Redesigning a minibinder against a thermonuclease family protein

The target was a thermonuclease family protein from Pseudomonadota, or possibly one domain of it: MAASVHARVLEGDTVEMFELGNQLTRIRLAGIDAPEKSQPFGQRSRQELSSMVAQRHVTVAGSDKDRYGRLLGTVWLGVTDVNAEQIRKGLAWEYRYHGKPARPDYAILEAEARRQSVGLWSDRAMALA

The starting binder, and first reference, was: DSLFESGMKSLHRLLRVGSEAIAEGIPINTGRLRKALNRKKKKLEKNIKDKKELKEIQEIVDKIKSRIDELEQ

Co-folded model of the target and the binder:
């Protein structure tokens, strides 16, 4: 569990956070998969994440690390699940590994974003890009 | 993200597109899906030399091809 007053957003699903004690931690937002910077909505996804977490006090729940050493976590801004907001806004896909959803609760939120045709769901070919 | 990570994410998105089209009966352009698969596969194979990573790529590519084949029946 970590708290930060300064987060640098790398992609719409990846941040670096400055923790107490001056330690930087790279966080992969668990359960979501944002478009790359060069893909449609990539810049928008990164910018929206920044608007939620930059220069804000956030906390990270989770202790697992991925194969690249990043902390797999859920980013909280108060009571707001920031990972979920990326899904709800159509700025990230719910992450699936070999067809299996990592977070079934996010699958519900994504289904709503899809029904509303927001963001990535405004053109279903976005996943092909 | 590394090329391997971004490529695997992209391939998993293609697998999801194919799998959902089958499960939900959604019409899909399999030619376009196949072209996207080939493009992403070629880029990864050109740039990745690690045998373990190449095996992981091939496993997901095979699954996507299976979904495309099923859709084209």
């Amino acid at each position: 569990m970590a708290a930060s007053v300064h987060a640098r957003v790398l992609e719409g699903d990846t941040v670096e956070m400055f923790e107490l004690g001056n330690q930087l931690t790279r966080i992969r937002l668990a359960g979501i998969d944002a478009p790359e910077k060069s893909q449609p909505f990539g810049q928008r996804s990164r910018q929206e994440l920044s608007s939620m977490v930059a220069q804000r006090h956030v906390t990270v729940a989770g202790s697992d690390k991925d194969r690249y050493g990043r902390l797999l976590g859920t980013v909280w801004l108060g009571v707001t699940d920031v990972n979920a907001e990326q899904i709800r806004k159509g700025l990230a896909w719910e992450y699936r590994y070999h067809g299996k959803p990592a977070r079934p609760d996010y699958a519900i939120l994504e289904a709503e974003a899809r029904r509303q045709s927001v963001g990535l769901w405004s053109d279903r070919a976005m996943a092909l890009a | 993200d590394s090329l391997f990570e971004s490529g695997m994410k992209s391939l998993h998105r293609l697998l999801r597109v194919g799998s959902e089209a089958i499960a939900e009966g959604i019409p899909i352009n399999t030619g376009r899906l196949r072209k996207a698969l080939n493009r992403k596969k070629k880029k990864l194979e050109k740039n990745i030399k690690d045998k373990k990573e190449l095996k992981e790529i091939q496993e997901i590519v095979d699954k996507i091809k299976s979904r495309i084949d099923e859709l084209e029946q």

All structures and binding effects here came from evaluating computer-modelled interfaces, not from measurements.

1. The first round made the change L15N in binder helix 1, where the leucine rested against target H98. The modelled interaction got weaker. The variant could not be placed reliably on the target, so its contacts offered no explanation.

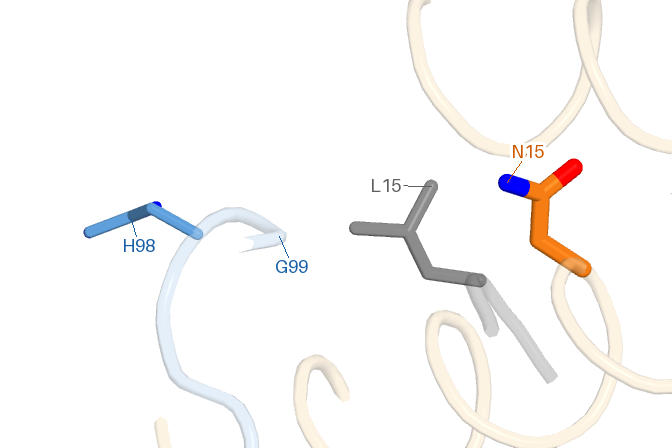
L15N beside target H98 and G99, with the old side chain gray, the new one orange and target residues blue. Here and below, any dashes link polar atoms that lie close in one sampled model; the text counts only contacts that most of the models share.

2. I26E changed a binder loop residue that only grazed target R114 and R124. Predicted binding stayed about the same, and the reference stood. The glutamate formed a salt bridge with R124, apparently worth little alone.

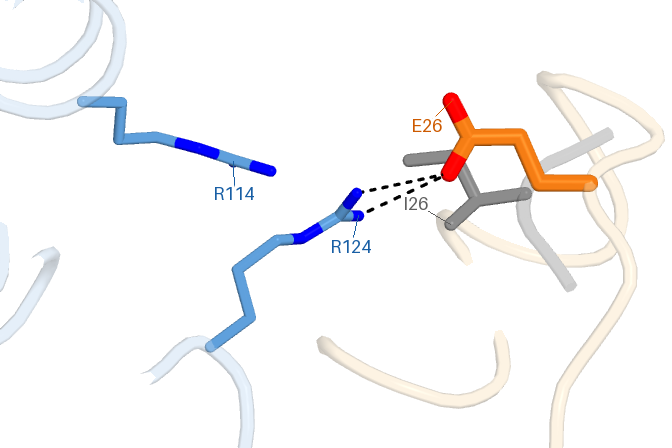
I26E with target R114 and R124.

3. Next, I26E was combined with K9R and H12N in helix 1. K9 had formed salt bridges with target D13, D33 and E36, while H12 touched target Y97 and hydrogen-bonded to the H98 backbone. By the model, this design was more likely to bind, and it became the reference. R9 kept the bridges and reached target Y95 and the A34 backbone, N12 added contact with target R96, and E26 again paired with R124. Arginine's extra hydrogen-bond donors may have suited the acidic cluster, but this round did not isolate that change.

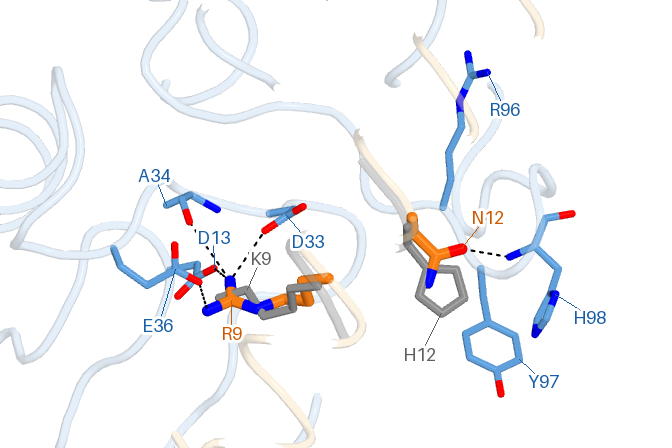
K9R and H12N with target D13, D33, A34, E36, R96, Y97 and H98.

4. K63E reversed the charge of a helix 3 residue that lay against target H98 and hydrogen-bonded to it. The modelled interaction got stronger, and E63 was kept. The contacts were unchanged and did not explain the gain.

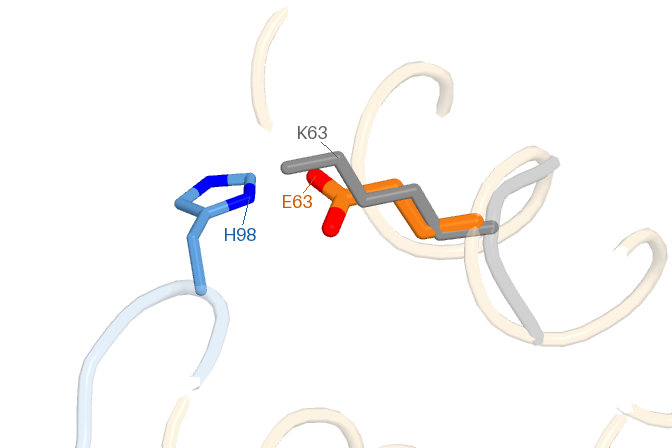
K63E with target H98.

5. This round combined R9A with R32A and K40R in helix 2. R9 had engaged the target's acidic cluster, R32 touched target L128, and K40 hydrogen-bonded to the backbone of target A129. The variant was expected to be a far weaker binder and was dropped. Both alanines hardly reached the target, while R40 added a bond to the L128 backbone. Losing R9's salt bridges was the likeliest cause, though not one tested alone.

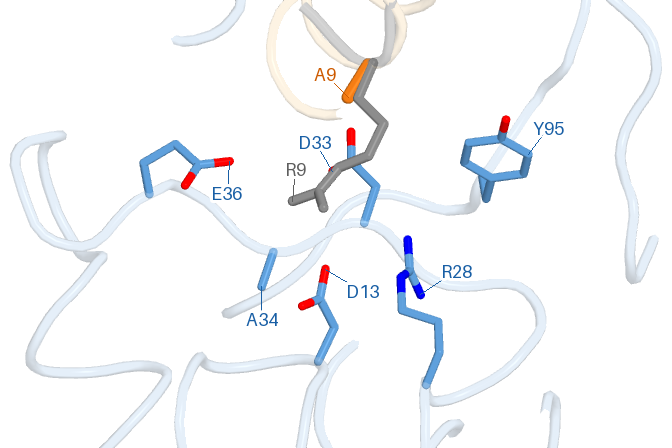
R9A with target D13, R28, D33, A34, E36 and Y95.

6. E5K, R13E and R16K came together in helix 1. E5 had paired with target R28 and R70, R13 with target D33, and R16 with target E110. Binding became far less likely, by the model, and the reference stayed. No reliable placement emerged, but the two charge reversals plausibly turned attraction into repulsion.

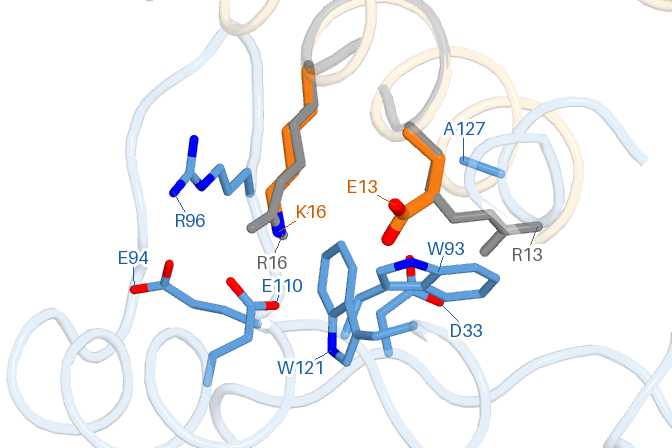
R16K and R13E, laid onto the earlier design's pose, near target D33, W93, E94, R96 and E110.

7. The next changes were L15M, E24F and I60V. L15 and I60 had both leaned on target H98, and E24 formed a salt bridge with target R114. The modelled interaction got much weaker, so none was kept. M15 and V60 still touched H98, whereas F24 only brushed R114. The lost bridge was a reasonable suspect, although altered packing could have contributed.

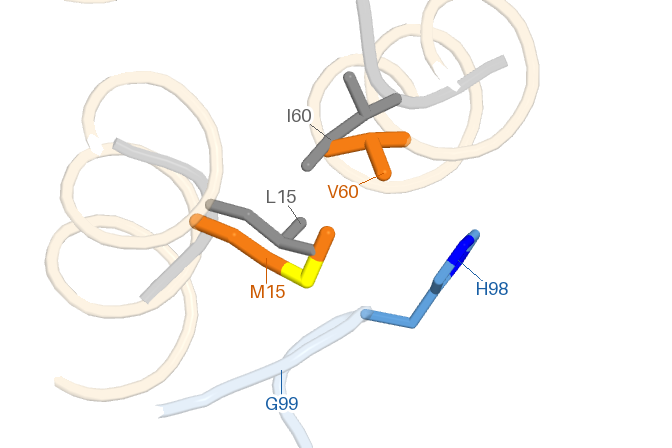
L15M and I60V with target H98 and G99.

8. E20D shortened a helix 1 side chain that bridged target R96 and R114. Expected to be a stronger binder, this design became the reference. D20 held both bridges, while binder R9 lost contact with target E36 and Y95. A shorter acid may have cost less flexibility on binding, but the contacts showed no clear reason.

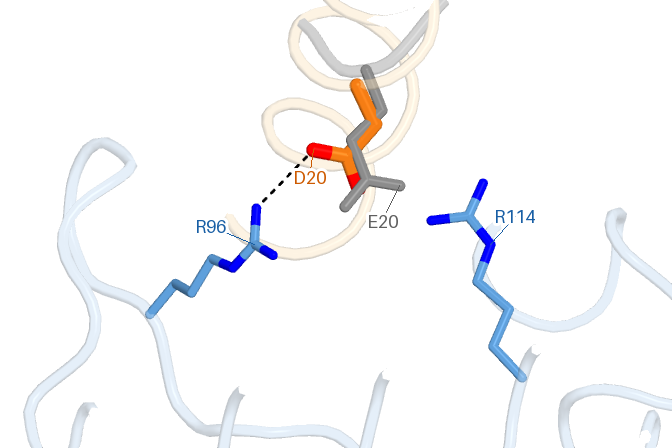
E20D with target R96 and R114.

9. S19Q lengthened the neighbouring binder residue, which had no consistent contact with the target. The modelled interaction got stronger, and Q19 was carried forward. It hydrogen-bonded to target R96 and the G99 backbone and nestled against G99, probably spanning a gap that serine could not.

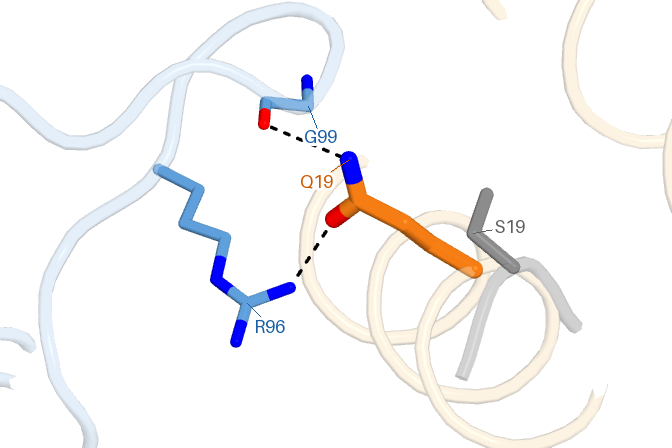
S19Q with target R96 and G99.

10. L14V trimmed a helix 1 residue resting on target L128. The design was about as likely to bind, by the model, and L14 stayed. Valine still met L128, as did binder L33 and A36, perhaps compensating for its smaller size.

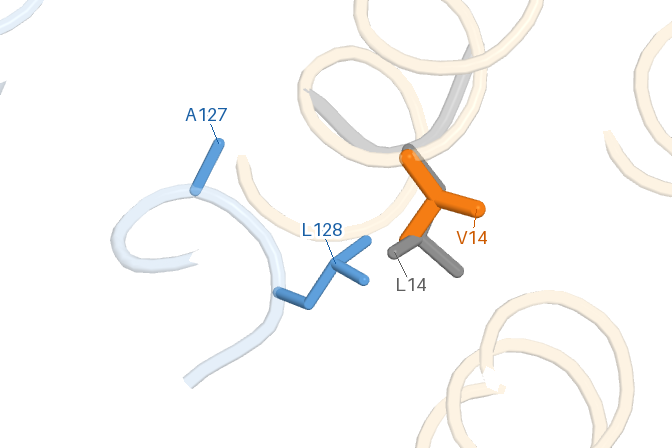
L14V with target A127 and L128.

11. D20Q removed the binder charge that paired with target R96 and R114. The result was expected to be a far weaker binder and was set aside. Glutamine touched R114 but could form neither salt bridge. Since both acids had formed them, negative charge seemed to be what this position needed.

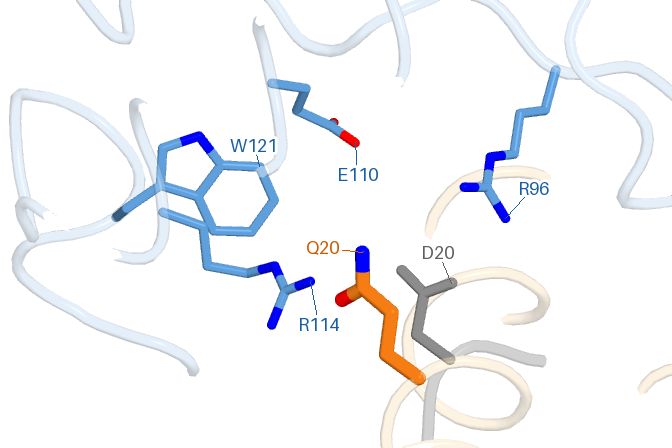
D20Q with target R96, E110, R114 and W121.

12. R39M replaced a helix 2 arginine that hydrogen-bonded to the backbone of target L128. The modelled interaction held steady, and the reference was retained. Methionine made no lasting contact, suggesting that the bond had contributed little.

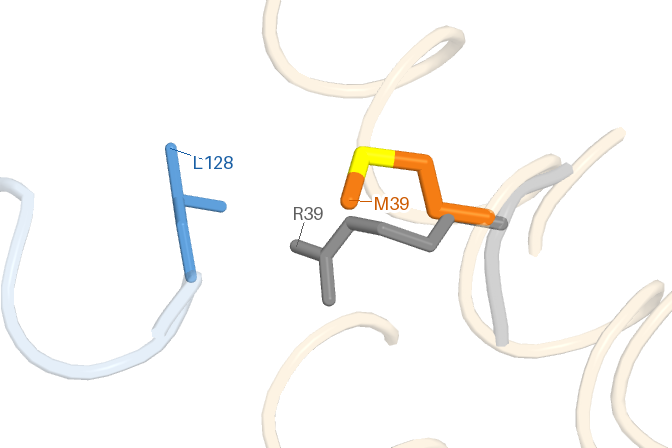
R39M with target L128.

13. On the same helix, R32M changed a residue lying against target L128. Predicted binding was essentially unchanged, so R32 remained. Methionine only skimmed L128, and binder L14 lost touch with it, so this patch appeared to tolerate looser packing.

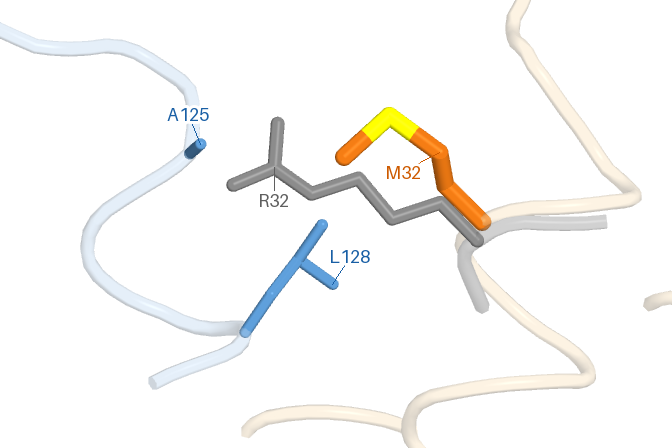
R32M with target A125 and L128.

14. E5W put a large aromatic residue where the binder's glutamate had touched target Y68 and paired with R70. By the model, the variant was less likely to bind, and it was dropped. Tryptophan lay against target R67, Y68 and Y97, but the R70 bridge vanished, as did one between binder E56 and R67. The added packing apparently did not repay the lost charge pairs.

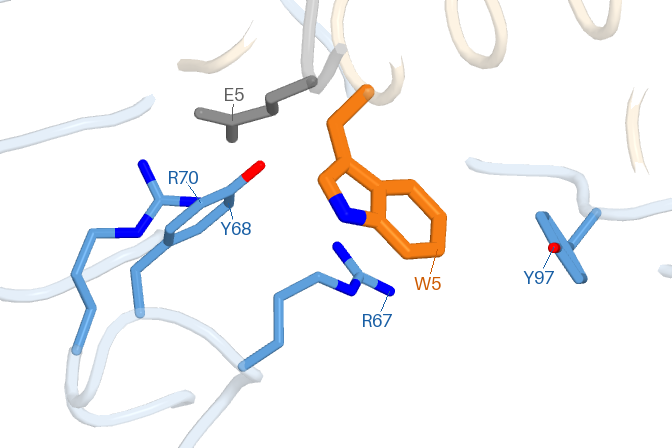
E5W with target R67, Y68, R70 and Y97.

15. Q19T shortened the binder side chain that hydrogen-bonded to target R96 and G99. The modelled interaction got weaker, and Q19 stayed. Threonine scarcely reached R96 and, like serine, was probably too short.

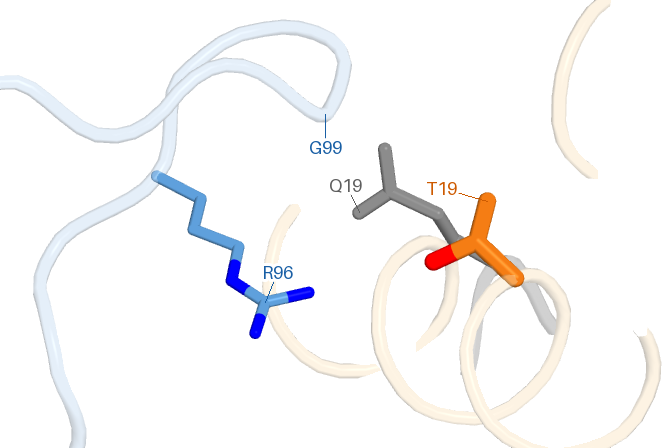
Q19T with target R96 and G99.

16. N12H restored the binder's original histidine, where asparagine touched target Y97 and bonded to the H98 backbone. Expected binding was about equal, and N12 was retained. Histidine made much the same contacts. With I26E also neutral alone, this pointed to K9R as the likely source of the gain in round 3.

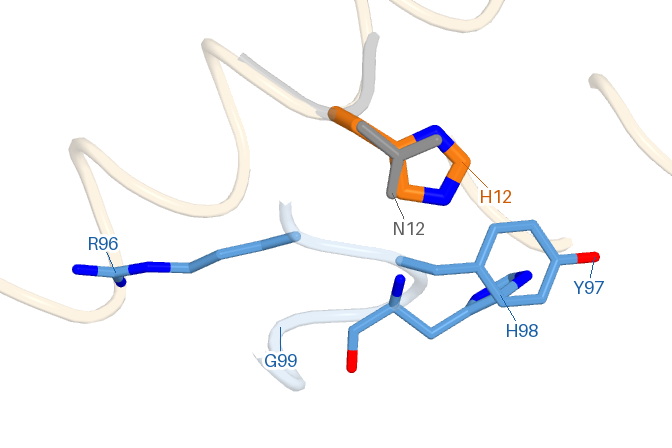
N12H with target R96, Y97, H98 and G99.

17. L15N, R16K and V17F changed consecutive helix 1 residues. L15 had touched target H98, R16 contacted target W93, E94 and R96 and paired with E110, and V17 met target L128. The design was more likely to bind, by the model, and became the reference. N15 made only faint contact, K16 kept the E110 bridge, and F17 lay across target R124 and L128, while binder D20 lost its R114 bridge. As L15N alone had done harm earlier, the gain probably came from phenylalanine's broader packing or from lysine avoiding the like charge of R114, though neither was isolated.

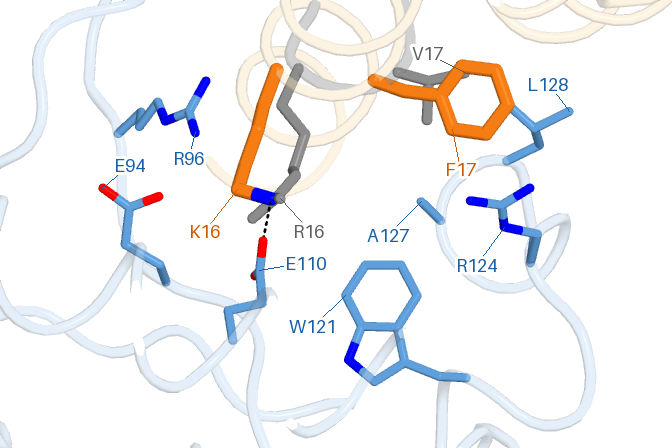
R16K and V17F with target E94, R96, E110, R124 and L128.

18. Q19E swapped amide for acid at the binder residue hydrogen-bonded to target R96 and the G99 backbone. The modelled interaction got far weaker, and the change was discarded. Glutamate gained a salt bridge with R96 but lost the backbone bond, and binder I60 lost contact with target H98. Length alone seemed insufficient: the site probably needed glutamine's ability to donate a hydrogen bond.

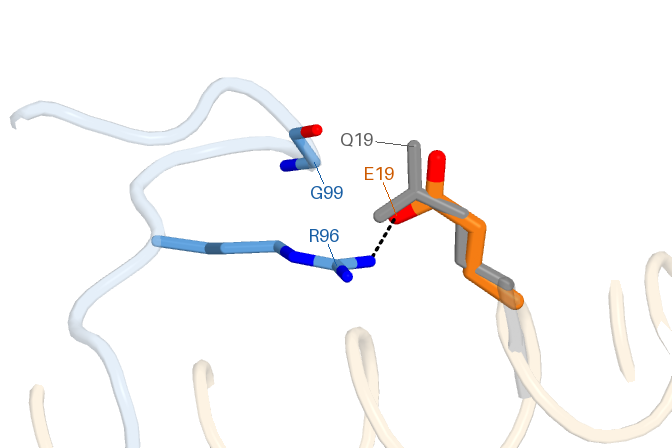
Q19E with target R96 and G99.

The best design came from round 17 and was expected to be a far stronger binder than the start. It carried K9R, H12N, L15N, R16K, V17F, S19Q, E20D, I26E and K63E: DSLFESGMRSLNRLNKFGQDAIAEGEPINTGRLRKALNRKKKKLEKNIKDKKELKEIQEIVDEIKSRIDELEQ

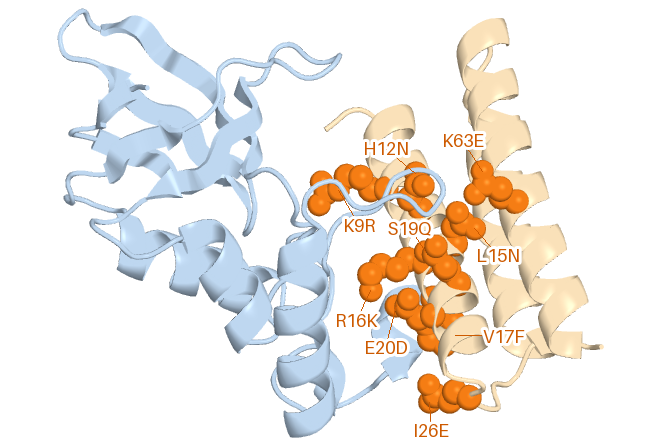
The final complex, with the target pale blue, the binder pale orange and side chains differing from the start as orange spheres.

The predictions favored an interface carried mainly by binder helix 1, with charges matched to the target. That meant arginines at binder positions 9 and 13 facing the acidic region around target D33, and a positive residue at 16 for target E110. It also meant acids at 5, 20 and 24 for target R70, R96 and R114, respectively, with aspartate preferred at 20. Of these positions, only 5 and 20 were tested singly. Glutamine was favored at 19, glutamate at 63 beside target H98 and, less certainly, phenylalanine at 17. Binder positions 12, 14, 26, 32 and 39 tolerated the single changes tried. The changes to avoid, by the model, were removing or reversing the matched helix 1 charges, trading them for aromatic bulk, making L15N alone, and putting a short or acidic side chain at 19.